# Nanobody substitutions against a polymerase beta nucleotidyltransferase domain-containing protein

Target, from the Bacteroidota/Chlorobiota group: MNNQNSKFDLIRNQILNIIFRHLDKSKTTVYLFGSRAENKNGKYSDIDIGLISEEGEIPSDAYNNIVEEVNNNVETLLKIDVVDFNRVDEDFKNFALKEARL

Starting nanobody, numbered sequentially: EVQLVESGGGLVQTGGSLRLSCTASGSISFIRHMGWYRQVPGTQYELVAGILGSVATVYEDSVKGRFTISRDNAKNTLYLQMNSLKPEDTGMYYCAGKSKYNNKKSWGQGTQVTVSS

Folding the sequences together gives this model.
């Protein structure tokens, strides 16, 4: 428990630091959602991150940089998926957020 | 313009399985998100399962653990594996997708799933 919590806290903090280098922390909500247990194809896609910016859809350059940096610079072997919730239909977003954590 | 064609529906007993397929006329790699919807006659379309981004998936609560959405980009096909089927899963199932490059949503014509007691 302690080692798992400490490792996850490190990963989470690294992800948040990368996101907030590119997006305004006061205007951006970050969610952890989804599960590999519900997607049998995602052997390496274990961490699903949802983003909601109050400024609307995240610019493509910022989005691409976030995706590259979380997968290159976070200390994990797990694949990190990043989804801009402002780019998906409301029903998809609502289902994702039912299981999401801030 | 992408056209979507569903197949794989049919009549099955409670506890049975079906696999739905949705084949696209263009590359599904250019689709921002895709999903399966279902409708009981006289009701609204309801999202059953969806794929967001590269591999992230979402499910209606009543199908979690029983249904699995997946896609094969090489075959331009979206799948819904439906296990442990129940009579309440009966309905017309539609494939839908939204392009990365515009906000146009494409729908298939639907495939009927009937689960008997």
């Amino acid at each position: 428990m302690n080692n798992q919590n400490s490792k996850f806290d490190l990963i989470r903090n690294q992800i948040l630091n990368i996101i907030f280098r590119h997006l305004d922390k006061s205007k951006t909500t970050v969610y952890l959602f989804g599960s590999r247990a519900e997607n049998k194809n995602g052997k390496y896609s274990d961490i699903d991150i949802g983003l909601i910016s109050e400024e609307g859809e995240i610019p493509s350059d910022a989005y691409n940089n976030i995706v590259e940096e979380v997968n290159n610079n976070v200390e994990t072997l797990l694949k990190i998926d990043v989804v801009d919730f402002n780019r998906v239909d409301e029903d998809f977003k609502n289902f994702a957020l039912k299981e999401a954590r801030l | 313009e992408v056209q979507l064609v569903e197949s794989g529906g049919g009549l099955v007993q409670t506890g049975g399985s079906l696999r739905l397929s949705c084949t696209a006329s263009g590359s599904i790699s250019f689709i921002r998100h895709m999903g399966w919807y279902r409708q009981v006659p006289g009701t609204q379309y309801e999202l059953v399962a969806g794929i967001l981004g590269s591999v992230a998936t979402v499910y209606e609560d009543s199908v979690k653990g029983r249904f699995t959405i997946s896609r094969d980009n090489a075959k331009n096909t979206l799948y819904l594996q439906m296990n442990s089927l129940k009579p309440e899963d009966t309905g017309m199932y539609y494939c839908a997708g939204k392009s990365k490059y515009n906000n146009k949503k494409s729908w298939g014509q639907g495939t009927q799933v009937t689960v008997s007691s």

All structures and binding effects here are computed predictions, not measurements.

## Trial 1: Ile51Arg + Leu52Ile

Problem: What do Ile51Arg + Leu52Ile do in the binder's CDR2?

Solution: The design ranks about the same, so neither is kept. Position 51 stays peripheral. Ile52 retains leucine's contacts with target Val83, Val88 and Phe92 but loses Phe33, and the loop's backbone hydrogen bonds to target Asp81 disappear.

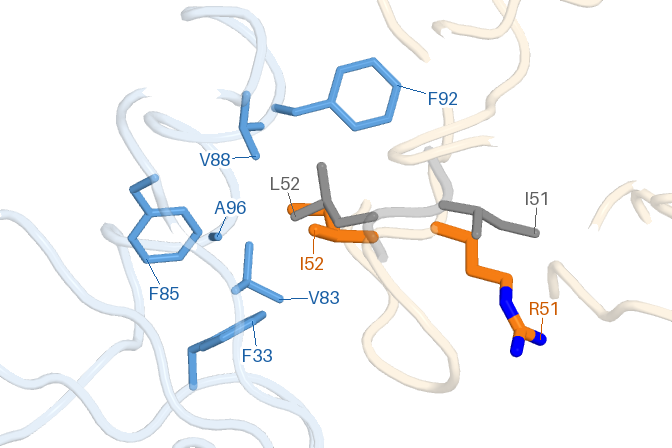
Ile51Arg + Leu52Ile near target Val83, Val88 and Phe92, with old side chains gray, new ones orange and target residues blue. Only one of the repeated predictions is pictured each time, with dashes for its possible hydrogen bonds; the text goes by what most predictions agree on, which may be fewer bonds.

## Trial 2: Tyr59Val

Problem: How does Tyr59Val in CDR2 fare?

Solution: It is expected to hurt and is dropped. Tyr59 only grazes target Glu38 and Phe95, and the variant cannot be placed reliably, so contacts leave the loss unexplained.

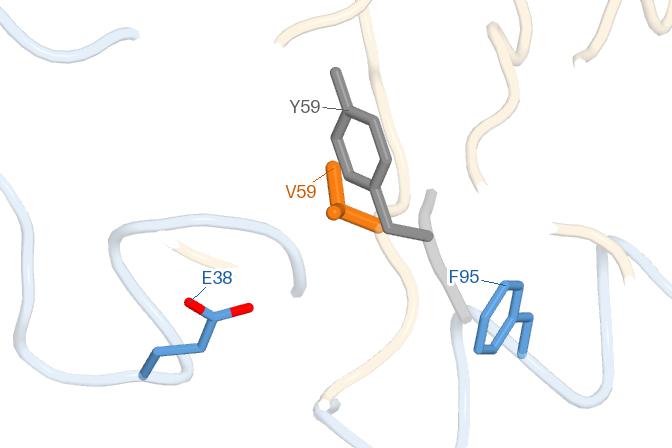
Tyr59Val with target Glu38 and Phe95.

## Trial 3: Gly50Ser + Ala56Leu

Problem: What follows from enlarging two CDR2 residues with Gly50Ser + Ala56Leu?

Solution: The pair ranks far worse and is discarded. Gly50 lies near target Phe92, while Ala56 touches target Phe33 and bonds to Asp81 through its backbone. Crowding is possible, but no dependable model of the variant shows it.

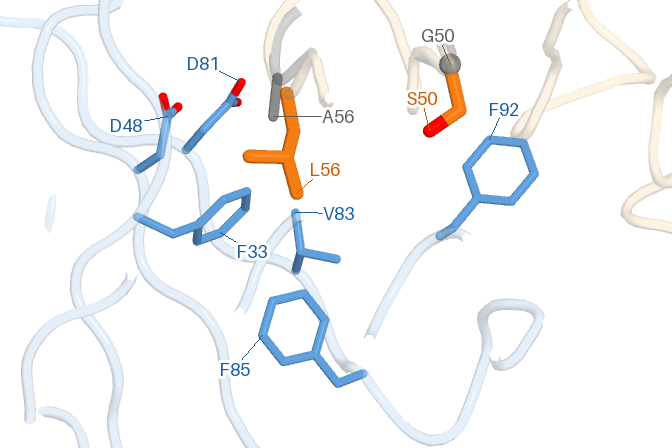
Gly50Ser + Ala56Leu laid onto the earlier pose, near target Phe33, Asp81 and Phe92.

## Trial 4: His33Ser

Problem: What is the effect of His33Ser in CDR1?

Solution: Weaker binding is predicted, so histidine stays. It rests against target Val88, Asp89 and Phe92 and hydrogen-bonds to Asp89. Serine may be too short to do both, though its placement is uncertain.

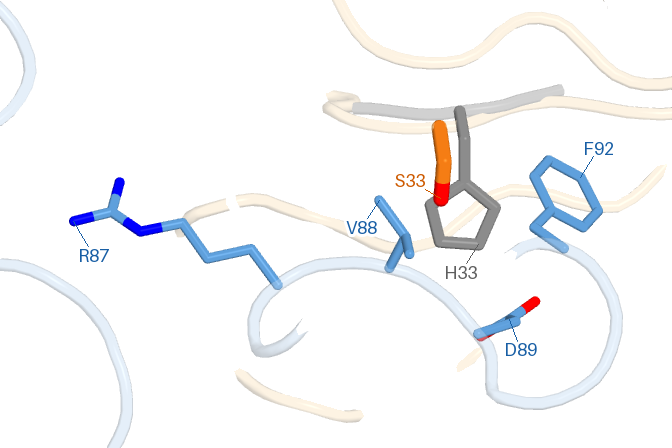
His33Ser with target Val88, Asp89 and Phe92.

## Trial 5: His33Gln + Ala56Leu

Problem: How do His33Gln + Ala56Leu work together?

Solution: They are predicted to stabilize the complex and enter the best design so far. Gln33 keeps the hydrogen bond to target Asp89 and adds one to its backbone, as a long, flexible amide can. The binder shifts, and Leu56 meets target Phe33 and Asp48, its backbone now bonding to Asp48 instead of Asp81. Neither substitution is isolated, but leucine's acceptance here casts suspicion on Gly50Ser in trial 3.

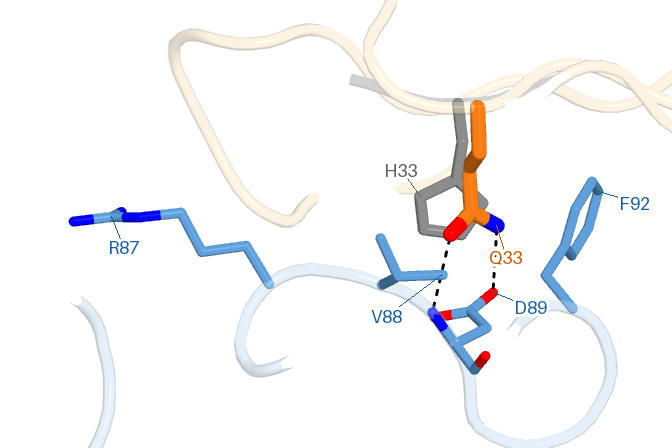
His33Gln with target Val88, Asp89 and Phe92.

## Trial 6: Gly53Asp + Leu56Asp

Problem: What happens when Gly53Asp + Leu56Asp add acids to CDR2?

Solution: The design ranks worse and is set aside. Gly53 lies near target Asp81, and Leu56 against target Phe33 and Asp48. The new arrangement is unresolved, but charge repulsion and lost hydrophobic contact are plausible causes.

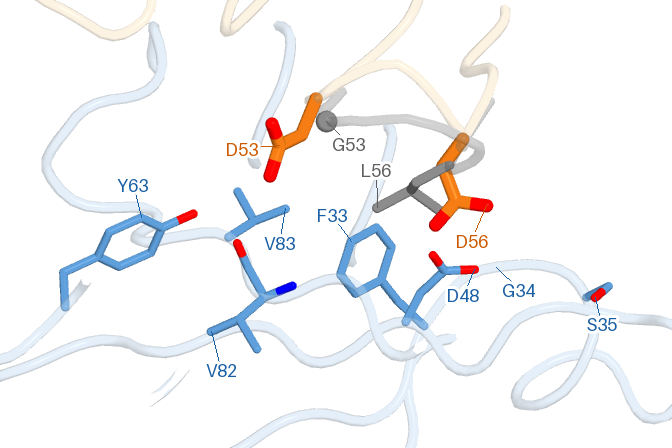
Gly53Asp + Leu56Asp near target Phe33, Asp48 and Val83.

## Trial 7: Leu52Phe + Leu56Asn

Problem: How does CDR2 respond to Leu52Phe + Leu56Asn?

Solution: The pair is predicted to destabilize the complex greatly, so both leucines remain. No trustworthy structure emerges. A ring may fit poorly where Leu52 meets target Val88 and Phe92, and polar asparagine may suit target Phe33 less than leucine does.

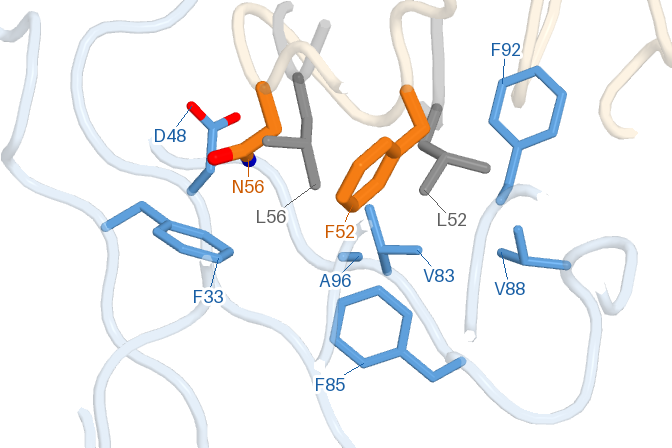
Leu52Phe + Leu56Asn near target Phe33, Val88 and Phe92.

## Trial 8: Arg32Ala + Leu52Ile

Problem: What comes of pairing Arg32Ala in CDR1 with Leu52Ile?

Solution: The modelled interface improves, and both are carried forward. Ala32 removes a positive charge beside target Arg87, whose backbone now bonds to binder Lys98. Ile52 adds target Val83 and Phe85 to leucine's Val88 and Phe92. Charge relief and fuller hydrophobic packing may both contribute, although the pair containing Leu52Ile in trial 1 brings no gain.

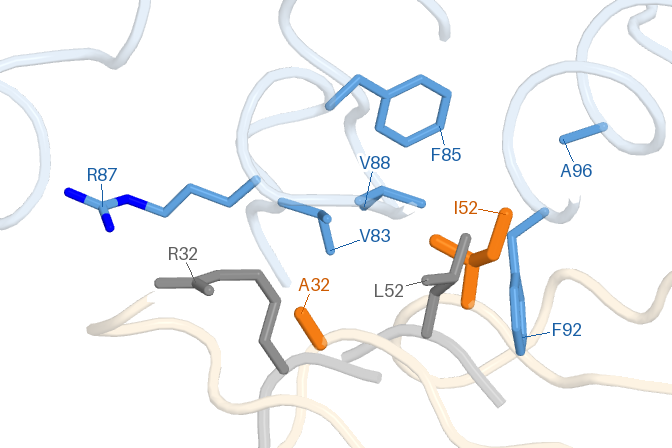
Arg32Ala + Leu52Ile near target Val83, Phe85 and Arg87.

## Trial 9: Gly35Ala + Gly53Phe

Problem: What does replacing glycines in CDR1 and CDR2 with Gly35Ala + Gly53Phe do?

Solution: Much weaker binding is predicted, and neither is retained. Position 35 remains marginal. Phe53 spreads across target Phe33, Asp48, Asp81 and Val83, among others, where glycine makes little contact. However, binder framework residues Tyr37 and Leu47 lose target Asp91, suggesting that the added bulk disturbs the fit elsewhere.

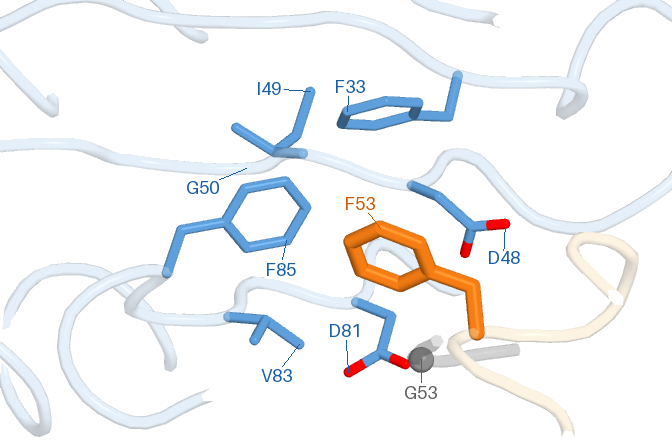
Gly53Phe with target Phe33, Asp48, Asp81 and Val83.

## Trial 10: Ser54Lys + Leu56Ala

Problem: How do Ser54Lys + Leu56Ala affect CDR2?

Solution: The modelled interface deteriorates, so both are dropped. Ser54 touches target Asp46 and hydrogen-bonds to Asp48 and Asp81, whereas Lys54 makes only a backbone bond to Asp81 and no salt bridge. Ala56 keeps target Phe33 but loses Ala96 and the bond to Asp48. Either loss could matter.

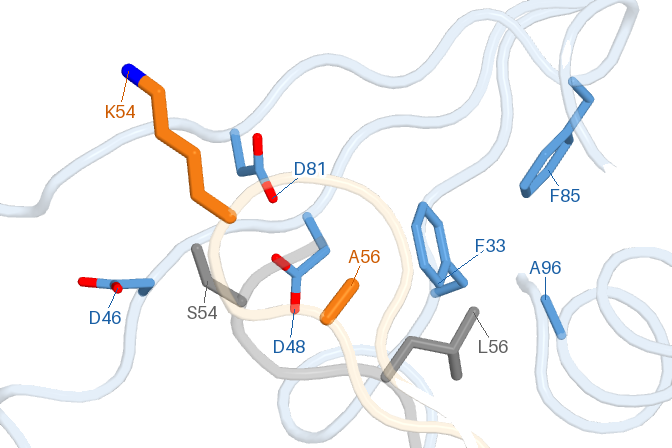
Ser54Lys + Leu56Ala near target Phe33, Asp48 and Asp81.

## Trial 11: Tyr59Trp

Problem: What changes with Tyr59Trp?

Solution: This variant is predicted to bind more tightly and becomes the best design so far. Tyrosine just brushes target Phe95, but the larger indole lies against Asp91, Phe92 and Phe95. Binder Ile52 also gains target Phe33, Phe95 and Ala96. This packing apparently outweighs binder Tyr37's lost hydrogen bond to target Asp91.

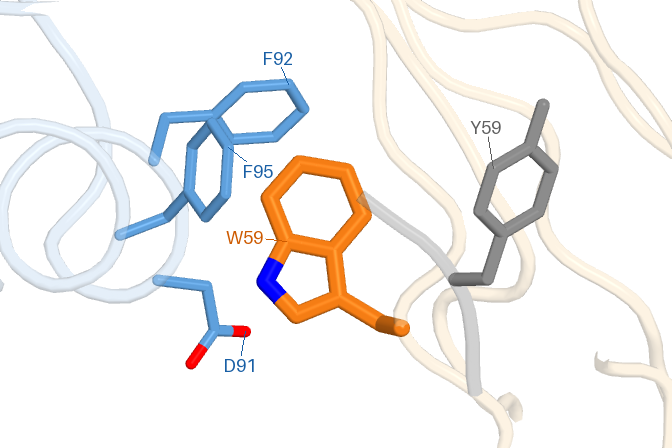
Tyr59Trp with target Asp91, Phe92 and Phe95, the old binder laid onto the new pose.

## Trial 12: Met34Ile

Problem: What does Met34Ile do in CDR1?

Solution: The ranking is essentially unchanged, and methionine stays. Both residues make only glancing contact with target Phe92, which probably explains the indifference.

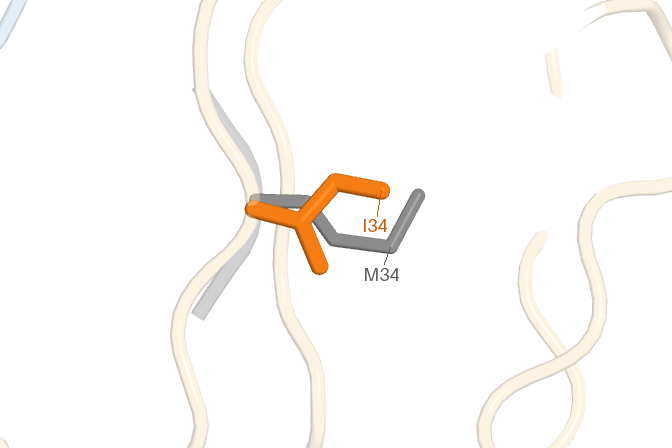
Met34Ile, with no target residue close enough to be drawn.

## Trial 13: Ser54Arg + Lys100Arg

Problem: What do Ser54Arg + Lys100Arg bring to CDR2 and CDR3?

Solution: They are expected to hurt and are not adopted. Arg54 gives up serine's bonds to target Asp48, approaches like-charged Lys79 and forms a salt bridge with Asp46, while binder Arg71 loses its own bridge there. Arg100 keeps lysine's contacts with target Tyr63 and Asp81 and adds hydrogen bonds, making position 54 the likelier cause.

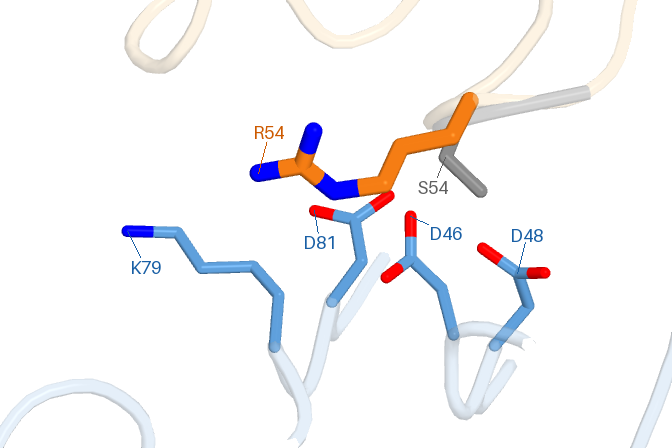
Ser54Arg with target Asp46, Asp48, Lys79 and Asp81.

## Trial 14: Ser54Arg + Val55Ser

Problem: How do the neighbouring substitutions Ser54Arg + Val55Ser fare?

Solution: The design ranks far worse and is discarded. Arg54 again pairs with target Asp46. Ser55 hydrogen-bonds to target Asp48 but gives up valine's contacts with Phe33, Gly34 and Phe95, and binder Ile52 loses contacts too. The new polar bonds seem a poor exchange for hydrophobic packing.

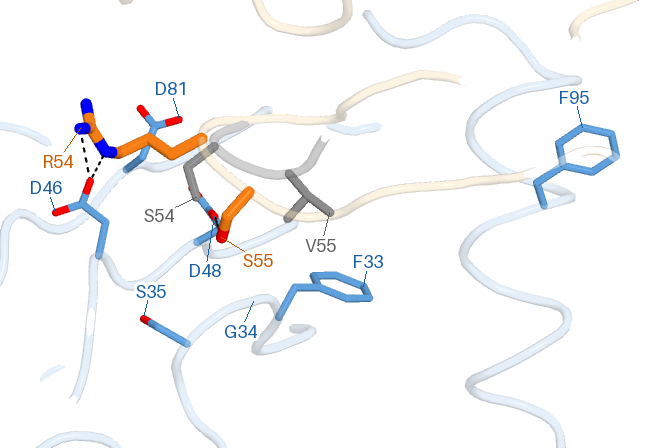
Ser54Arg + Val55Ser near target Phe33, Asp46, Asp48 and Phe95.

## Trial 15: Lys100Arg

Problem: What does Lys100Arg do alone?

Solution: No real change in binding is predicted, so lysine remains. Arginine keeps target Tyr63 and trades the Asp81 salt bridge for contact with Val67. This further implicates Ser54Arg in trial 13.

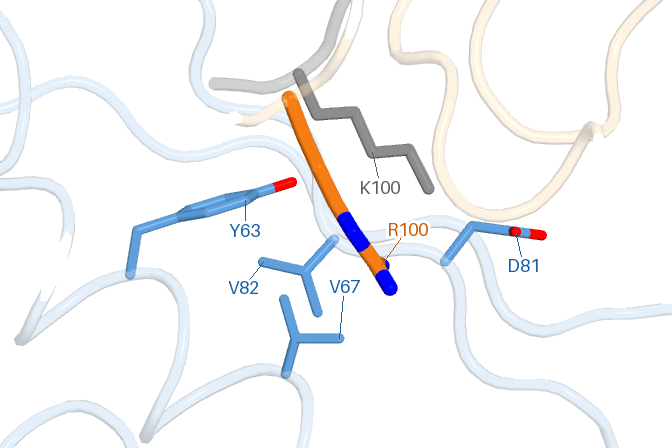
Lys100Arg with target Tyr63, Val67 and Asp81.

## Trial 16: Ile51Met + Thr57Phe

Problem: What results from Ile51Met + Thr57Phe in CDR2?

Solution: The pair ranks about level with the best design so far and is left out. Position 51 stays peripheral. Phe57 adds target Phe92 to threonine's Phe95, but binder Trp59 loses Phe92 and Ile52 loses Phe95, so packing seems merely redistributed.

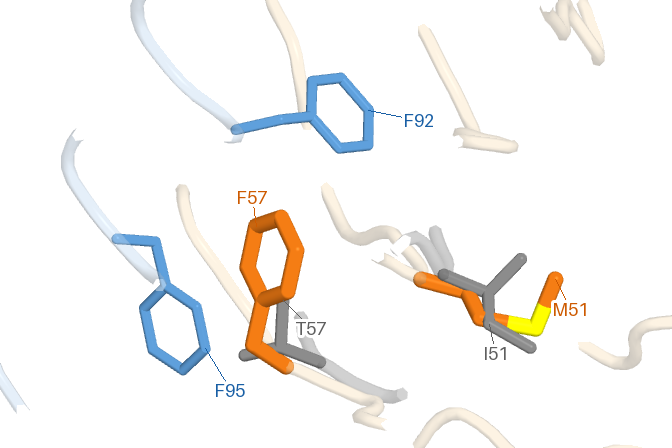
Ile51Met + Thr57Phe with target Phe92 and Phe95.

## Trial 17: Ser54Arg + Trp59Tyr

Problem: What is the effect of Ser54Arg + Trp59Tyr?

Solution: The modelled interface deteriorates sharply, and neither is kept. Arg54 bridges to target Asp46 but lacks serine's side-chain bond to Asp48. Tyr59 surrenders tryptophan's packing against target Asp91, Phe92 and Phe95, and binder Ile52 loses target Phe33, Val88 and Phe95. Given trials 11 and 13, both substitutions probably contribute.

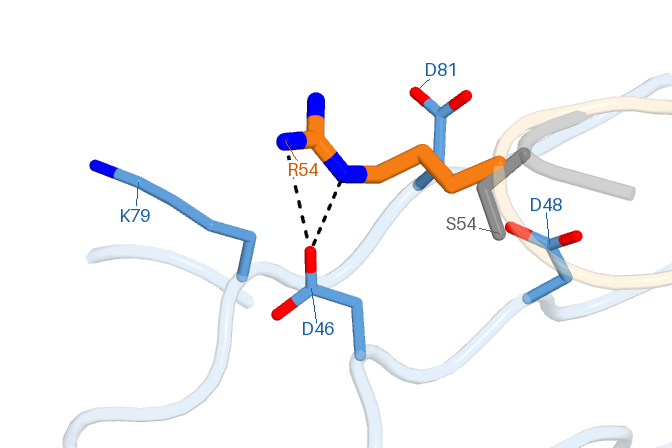
Ser54Arg with target Asp46, Asp48, Lys79 and Asp81.

## The resulting design

The overall best comes from trial 11 and carries Arg32Ala + His33Gln + Leu52Ile + Ala56Leu + Tyr59Trp. It ranks far better than the start, with a moderately confident predicted interface.

Its sequence: EVQLVESGGGLVQTGGSLRLSCTASGSISFIAQMGWYRQVPGTQYELVAGIIGSVLTVWEDSVKGRFTISRDNAKNTLYLQMNSLKPEDTGMYYCAGKSKYNNKKSWGQGTQVTVSS

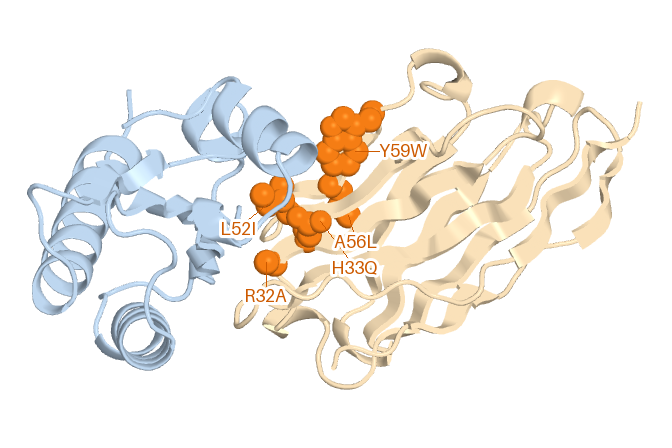
The final complex, with the target pale blue, the binder pale orange and side chains that differ from the start as orange spheres.

## What this target wants

The predictions favor hydrophobic coverage of target Phe33, Val83, Phe85, Val88, Phe92 and Phe95. In the binder, that means branched aliphatic residues at 52, 55 and 56 and a broad aromatic, tryptophan, at 59.

Around this patch, they favor binder Gln33 hydrogen-bonding to target Asp89, a small serine at 54 beside target Asp48, and a small, uncharged residue at 32, away from a like-charge encounter with target Arg87. Binder Arg71, Lys98, Lys100 and Lys105 supply salt bridges to the target's aspartates.

The predictions disfavor serine at binder position 33 and valine at 59. On evidence from paired substitutions, they also argue against long basic residues at 54, polar ones at 55 or 56, phenylalanine at 52, and replacing Gly50 or Gly53. Added contacts appear to help little when they displace existing packing.